Biochemist: The target is a CDI immunity protein domain-containing protein from Bacillaceae, possibly just one domain of it.

Target sequence: MQKIVELFHDIDCTLSPMISFYSALSDQKFLKVLHYFSEETGYGNEYYTCTFSGDLEPWEEGYVENGIEFLDGTGDTDKSVIVDYETFLTYLHKICHVYMEDHAHDKEKVMALLHKIKQNHSNED

The binder is a nanobody, and its starting sequence is: QLQLVETGGGLVKPGGSLRLSCVVSGFPIEDLLIAWVRQAPGKELEWVSSILSEVGLTYYEDSVKGRFTISTDNAKNTLYLQMSSLKPEDTAVYYCAREKGPGRSGRIRLDHWGQGTQVTVSS

Computed backbone of the complex, before any changes:
């Protein structure tokens, strides 16, 4: 979703790997990625990744103990950020609204998946 | 206790049609991302199609688009693959499996495999 960079240009620059992940994500993959997120499972390719703690075992390289890691591997050096679940949900909610502006017919599907993602965190409170 | 059982394979001539079934027990099929995958003799496993019926999403490998249709009957907890215009290169053992996100690997991860059903396309 190419609009993401424009909508978030005032964001904390440390969050740029997360914004780049969503910006590079094709509209065709968005609902599938939301489904993965609802199972606390990341998504990635050789350029961009999102990693949840359950994606790796604690002894593996790159294990994320707390939070969700977004990695941007497109530059000369990798850039990453680990966000807490609250920050993850805040921006995901905004990203979902951006998607729905261009895909109004998917609104009910998006909201159902987003609700499942939010419920995962509420069980930890 | 998720279990998947494939049926419906058989011998069919080129240009023919066949419908595979995968009966799911232990979980509502609408809550699962489920795939059909296949393995031809002496070849690696190949992803064919996936469905997430909760949100109405279907995906197909390019070589089967327009020929294969994936679907579910949620009331019967059953996954289907309708195959038409079959070709000899479609000959393989077909499996249904739960699909998990790729995580860091970038590869589709699968678990809870069925036993498989043989499809043979031959004149």
């Amino acid at each position: 979703m190419q609009k993401i960079v424009e909508l978030f240009h005032d964001i904390d620059c440390t969050l740029s790997p997360m914004i780049s992940f969503y910006s590079a994500l094709s509209d065709q993959k968005f609902l599938k990625v939301l489904h993965y997120f609802s199972e606390e499972t990341g998504y990635g390719n050789e350029y961009y990744t999102c990693t949840f703690s359950g994606d790796l075992e604690p002894w593996e390289e790159g294990y994320v103990e707390n939070g969700i890691e977004f990695l941007d591997g497109t530059g000369d050096t990798d850039k990453s950020v680990i966000v807490d679940y609250e920050t993850f949900l805040t921006y995901l909610h905004k990203i979902c609204h951006v998607y729905m502006e261009d895909h109004a017919h998917d609104k009910e599907k998006v909201m159902a998946l987003l609700h499942k993602i939010k419920q995962n965190h509420s069980n930890e409170d | 206790q998720l279990q998947l059982v494939e049926t419906g394979g058989g011998l069919v001539k080129p240009g023919g049609s066949l419908r595979l079934s995968c009966v799911v027990s232990g979980f509502p099929i609408e809550d699962l991302l489920i795939a059909w995958v296949r393995q031809a003799p002496g070849k690696e496993l190949e992803w064919v199609s996936s469905i997430l019926s909760e949100v109405g999403l279907t995906y197909y490998e390019d070589s089967v688009k327009g020929r294969f249709t994936i679907s579910t009957d949620n009331a019967k907890n059953t996954l289907y693959l309708q195959m038409s215009s079959l070709k000899p290169e479609d000959t393989a053992v077909y499996y249904c499996a739960r699909e998990k996100g790729p995580g860091r690997s970038g590869r589709i991860r699968l678990d809870h495999w069925g036993q498989g059903t043989q499809v043979t396309v031959s004149s």

What does the site look like?

Structural biologist: It spans helices, loops and a little strand, mixing charged and hydrophobic side chains. All structures and binding changes here are computed predictions, not laboratory measurements. Numbering runs sequentially along each chain, with no antibody scheme.

Biochemist: Could Glu54→Tyr and Leu57→Glu, in CDR2, cost the binder some of its grip?

Structural biologist: No, the predicted grip tightens, and a design with no reliable pose acquires one. Tyr54 packs against the target's Ala112, Leu113 and Lys116. Glu57 rests on target Leu31 and forms a salt bridge with Lys109, despite the like charge of nearby Asp106. Either mutation could be responsible, and both enter the running best.

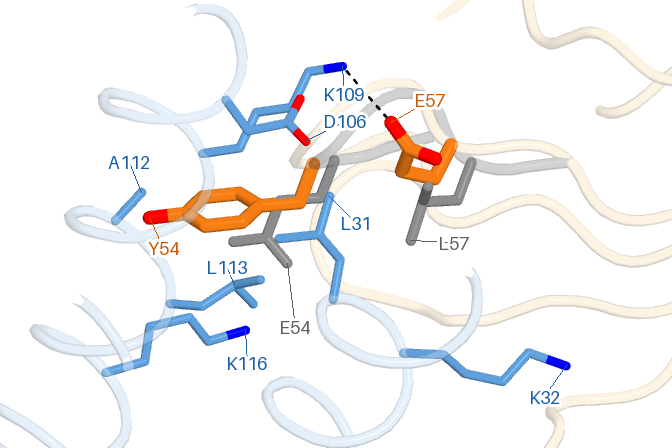
Glu54→Tyr and Leu57→Glu, with old side chains gray, new ones orange, and target residues, including Leu31, Lys109 and Leu113, blue. Here and below, any dashes link polar atoms that lie close in one sampled model; the text follows the consensus of the predictions, so the two can differ.

Biochemist: Does Tyr54→Gly reduce affinity?

Structural biologist: Yes, predicted affinity falls. Glycine removes the ring that lies against target Ala112, Leu113 and Lys116, and the pose becomes uncertain. Lost packing or a floppier loop could explain it. Tyr54 stays.

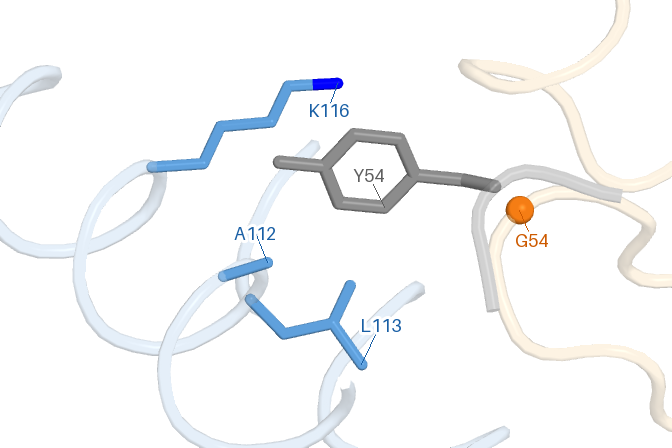
Tyr54→Gly beside target Ala112, Leu113 and Lys116.

Biochemist: Is Tyr59→Asp with Pro102→Ile tolerated without loss of affinity?

Structural biologist: No, much of the predicted affinity is lost, along with any dependable pose. In the running best, Tyr59 in CDR2 leans on target Lys32, and Pro102 in CDR3 on target Tyr36 and Tyr43. Losing either the aromatic surface or proline's rigidity might hurt, so neither mutation takes the blame alone.

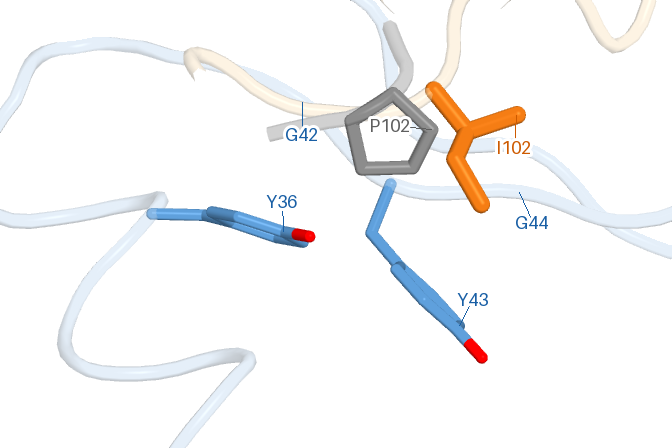
Pro102→Ile beside target Tyr36, Gly42, Tyr43 and Gly44.

Biochemist: Are Arg98→Asn and Glu99→Tyr, in CDR3, likely to make the binder stickier?

Structural biologist: No, it is predicted to be less sticky, with no settled placement. Arg98 normally pairs with target Glu39, while Glu99 pairs with target Lys32 and hydrogen-bonds to Tyr36. Neutral replacements cannot keep those salt bridges, which plausibly contributes. Both mutations are dropped.

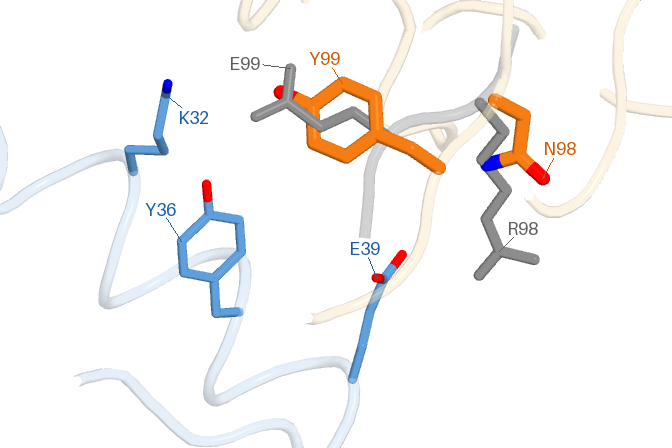
Arg98→Asn and Glu99→Tyr, laid onto the earlier pose, with target Lys32, Tyr36 and Glu39.

Biochemist: Is binding lower or higher after Tyr54→Trp and Gly103→Asp?

Structural biologist: Far lower in the prediction, which gives no trustworthy pose. Tryptophan may be too bulky for tyrosine's place beside target Ala112, Leu113 and Lys116. Alternatively, since Gly103 in CDR3 grazes target Gly42, Tyr43, Gly44 and Asp55, an aspartate could crowd that loop or repel its acid.

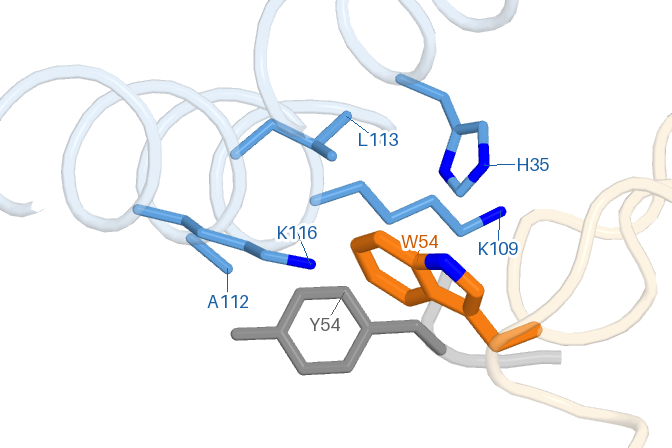
Tyr54→Trp among target His35, Lys109, Ala112, Leu113 and Lys116.

Biochemist: Could Glu57→Asp, Arg104→Gly and Gly106→Gln cost some grip?

Structural biologist: Yes, the modelled grip loosens greatly, and the pose is unresolved. Aspartate shortens the reach toward target Leu31 and Lys109. In CDR3, removing Arg104 sacrifices hydrogen bonds to target Thr51 and the Gly62 backbone, packing against Leu56 and a salt bridge with Glu69. Glutamine adds bulk where Gly106 skims target Gly44. Any of these could matter.

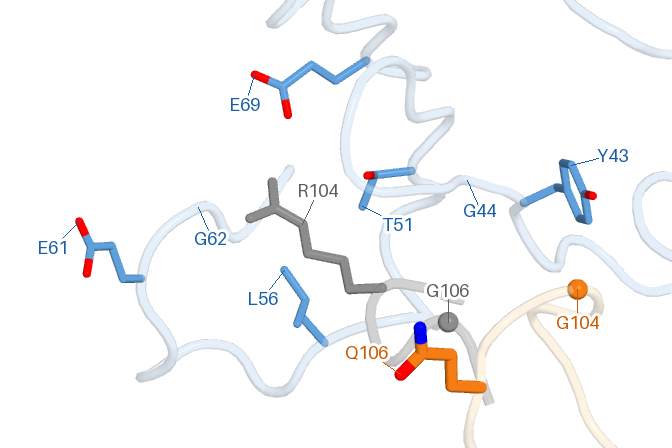
Arg104→Gly and Gly106→Gln, laid onto the earlier pose, near target Gly44, Thr51, Leu56, Gly62 and Glu69.

Biochemist: Does Pro102→Ser reduce affinity?

Structural biologist: No, it raises predicted affinity and joins the running best. Proline's packing against target Tyr36 and Tyr43 gives way to backbone hydrogen bonds with Gly42 and Gly44, and the serine hydroxyl also bonds to the Gly44 backbone. Serine has the amide hydrogen that proline lacks, which probably helps the loops pair. Binder Gly103 and Arg104 gain backbone bonds to target Asn45 and Glu46 respectively, and Arg104 trades its bridge with target Glu69 for packing against Leu71.

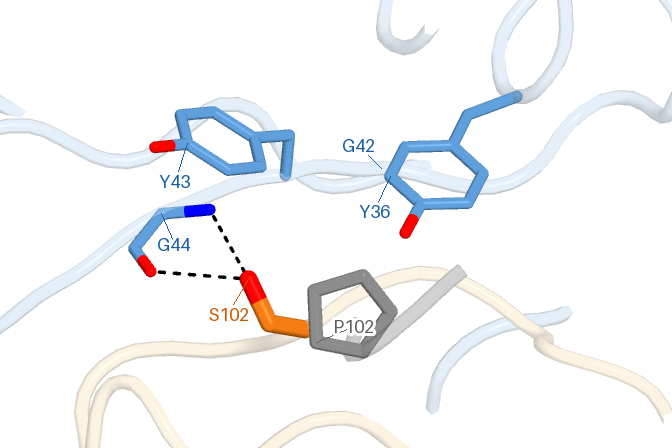
Pro102→Ser beside target Tyr36, Gly42, Tyr43 and Gly44.

Biochemist: Are Val55→Asp and Ser102→Tyr tolerated?

Structural biologist: No, computed affinity drops sharply, and no convincing pose remains. Val55, in CDR2, sits against target Lys109 and Leu113, where aspartate would put a charge on a greasy surface. Tyrosine may also be too large where Ser102 bonds to target Gly42 and Gly44. Neither is kept.

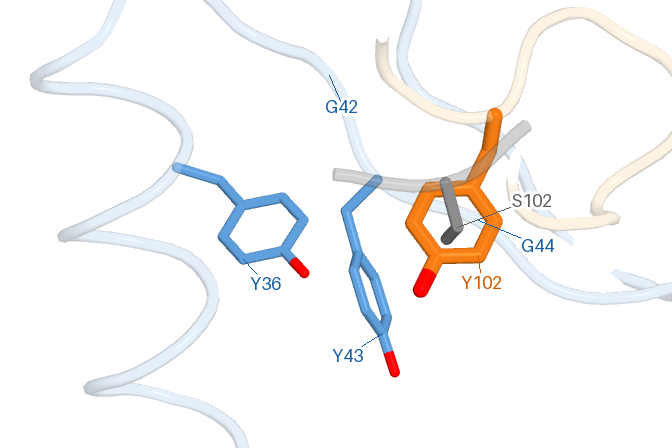
Ser102→Tyr beside target Tyr36, Gly42, Tyr43 and Gly44.

Biochemist: Are Leu33→Ala, Val55→Leu and Leu110→Phe likely to make it stickier?

Structural biologist: Yes, it is predicted to be stickier, and this mutant becomes the running best. Leu55 keeps valine's packing and its backbone bond to target Lys109, and also reaches target Leu31. In CDR1, Leu33 packs against target Lys32, His35 and Tyr36, whereas alanine only brushes the last two. Binder position 110 makes no lasting contact either way. Lys100 gains a hydrogen bond to target Thr41, while Glu57 loses its salt bridge. Fuller packing by Leu55 is a plausible cause, but is not isolated here.

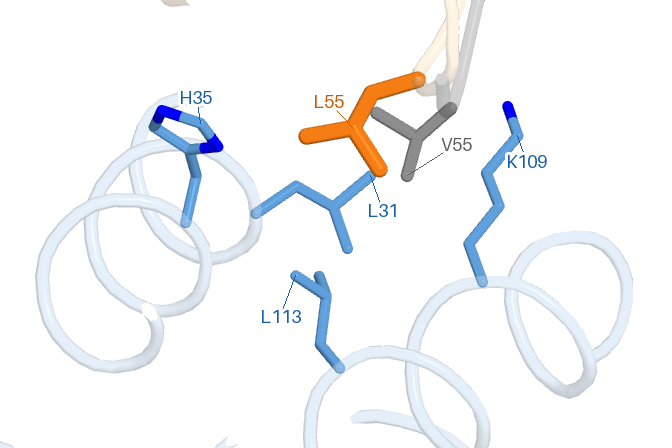
Val55→Leu among target Leu31, His35, Lys109 and Leu113.

Biochemist: Is binding lower or higher after Tyr54→Ser and Arg98→Lys?

Structural biologist: Neither; predicted binding is essentially the same, so the running best stands. Tyr54 by now hydrogen-bonds to target His35 and packs against Leu113, while serine merely grazes target Lys109. Lys98 preserves the bridge to target Glu39, and Lys100 loses its bond to target Thr41. The ring seems dispensable in this setting, unless the lysine compensates.

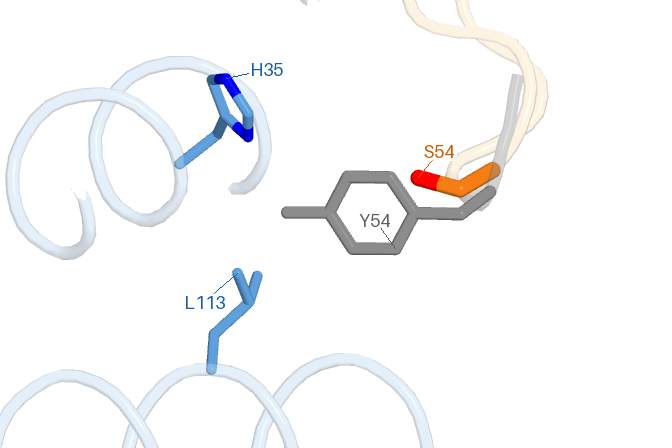
Tyr54→Ser beside target His35 and Leu113.

Biochemist: Could Leu52→Ser and Gly101→Ser loosen the grip?

Structural biologist: Yes, the predicted grip is far weaker, with no clear pose. Leu52, in CDR2, lies against target Lys32 and His35, which a small polar residue would probably cover poorly. Gly101, in CDR3, skims target Tyr36, Thr41 and Gly42, perhaps leaving no room for a side chain. The effects cannot be separated.

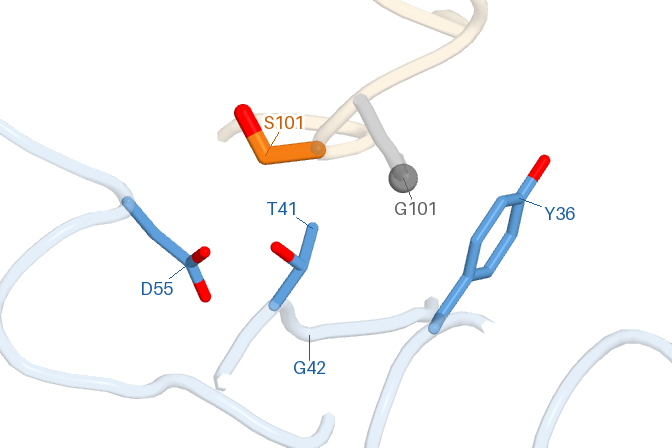
Gly101→Ser, laid onto the earlier pose, with target Tyr36, Thr41, Gly42 and Asp55.

Biochemist: Do Leu32→Tyr and Leu52→Ile reduce affinity?

Structural biologist: No, they raise computed affinity, and both carry forward. Ile52 keeps the packing against target Lys32 and His35. Tyr32, in CDR1, lightly touches target His35, as leucine does, and also Glu39. Elsewhere, Gly103 switches its backbone bond from target Asn45 to Gly42, and Arg104 reaches target Leu56 and the Glu61 backbone. Arg98 loses its bridge to target Glu39, and Lys100 its bond to target Thr41. These mixed changes do not clearly explain the gain.

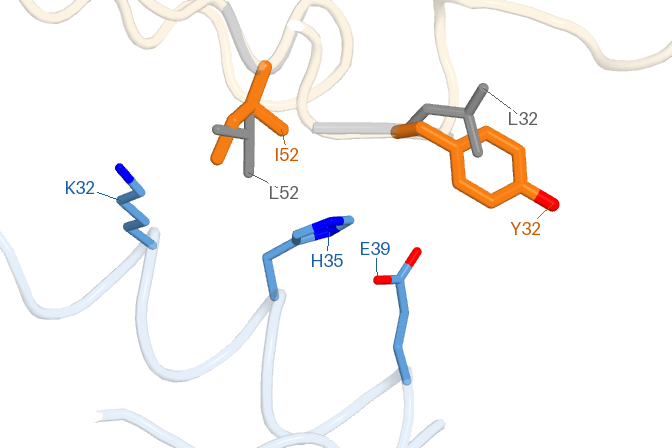
Leu32→Tyr and Leu52→Ile beside target Lys32, His35 and Glu39.

Biochemist: Is Ser105→Gly, in CDR3, tolerated?

Structural biologist: Yes, and predicted affinity even improves, making this the running best. Serine has no stable contact, whereas Gly105 forms a backbone hydrogen bond with target Asn45. Glycine's flexibility may allow that geometry. In exchange, Gly103 loses its bond to target Gly42, and Arg104 leaves target Leu56 and Glu61.

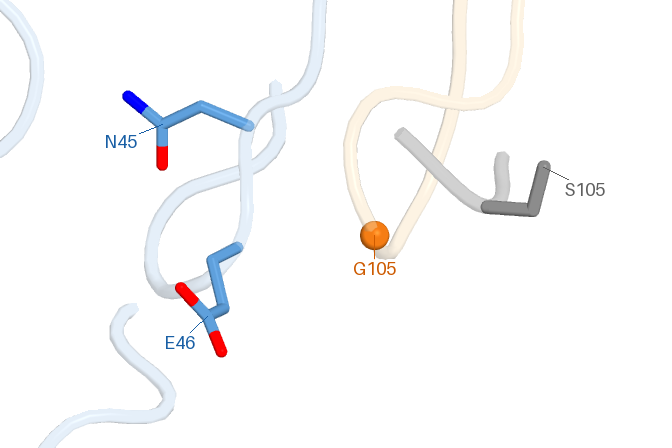
Ser105→Gly, with the old binder laid onto the new pose, near target Asn45 and Glu46.

Biochemist: Is Asp31→Thr, in CDR1, likely to make it stickier?

Structural biologist: No, expected binding is about unchanged. Both residues only brush target His35 and Glu39, suggesting a peripheral position. The binder keeps Asp31.

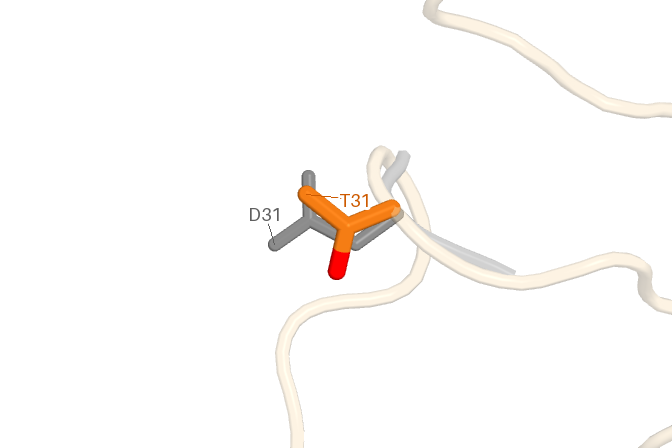
Asp31→Thr, with no target residue close enough to be drawn.

Biochemist: Is binding lower or higher after Leu55→Val?

Structural biologist: Much lower, as modelled. Valine retains contact with target Leu31 and the backbone bond to Lys109, but loses packing against Lys109 and Leu113. Tyr54 also loses its hold on target His35, although Tyr32 settles against target Glu39. Valine supports a pose in earlier designs, but here leucine's extra reach appears important for seating CDR2. Leu55 stays.

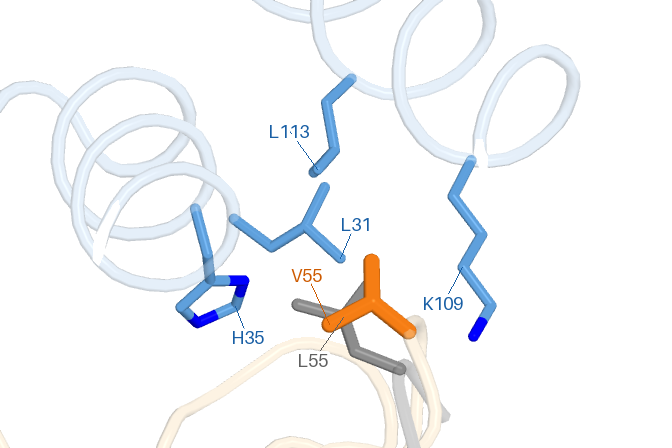
Leu55→Val among target Leu31, His35, Lys109 and Leu113.

Biochemist: Could Glu57→Leu cost some grip?

Structural biologist: No, the predicted grip stays about as before. Glutamate packs against target Leu31; leucine does too and adds target Lys32, while Tyr59 gains a hydrogen bond to the target's Gln28 backbone. The charge seems unnecessary here, but with no clear gain, Glu57 remains.

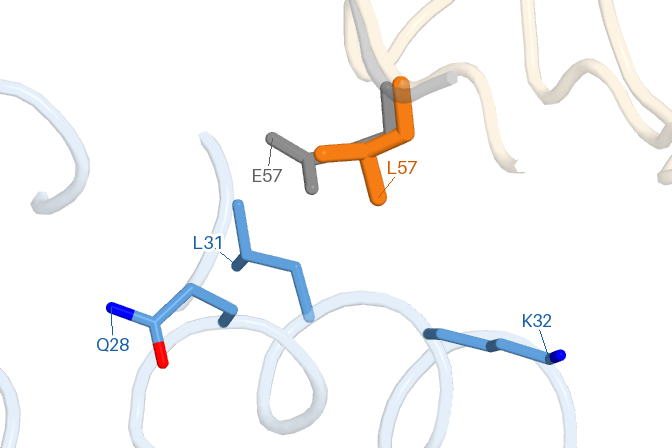
Glu57→Leu beside target Gln28, Leu31 and Lys32.

Biochemist: Which design is best overall?

Structural biologist: The one carrying Leu32→Tyr, Leu33→Ala, Leu52→Ile, Glu54→Tyr, Val55→Leu, Leu57→Glu, Pro102→Ser, Ser105→Gly and Leu110→Phe. It has a confidently modelled interface and is predicted to bind far better than the start.

Its sequence is: QLQLVETGGGLVKPGGSLRLSCVVSGFPIEDYAIAWVRQAPGKELEWVSSIISYLGETYYEDSVKGRFTISTDNAKNTLYLQMSSLKPEDTAVYYCAREKGSGRGGRIRFDHWGQGTQVTVSS

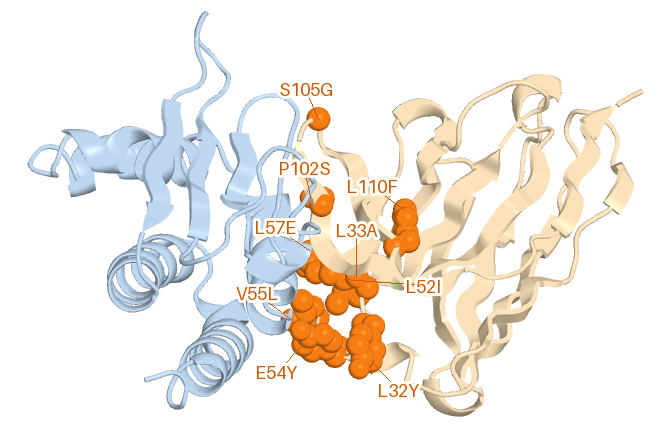
The whole final complex, with the target pale blue, the binder pale orange, and side chains that differ from the start as orange spheres.

Biochemist: So what does this target want from a binder?

Structural biologist: Against its helices, the predictions favor hydrophobic packing from CDR2: above all leucine at 55, on target Leu31, Lys109 and Leu113, plus an aliphatic residue at 52, on target Lys32 and His35. Tyr59 packs against target Lys29 and Lys32, and Glu99 pairs with that same Lys32, though neither is tested alone.

Along the target loop from Gly42 to Asn45, they favor small CDR3 residues that allow backbone pairing, namely serine at 102 and glycine at 105. Arg104 and Arg109 add salt bridges to target Asp78 and Asp55 respectively. Binder positions 31 and 57 look more forgiving.

The predictions disfavor glycine at 54 and shortening Leu55. Less certainly, because these come in combinations, they argue against aspartate at 55, 59 or 103, serine at 52, bulk at 101 to 103, and stripping the charges from Glu99 or Arg104.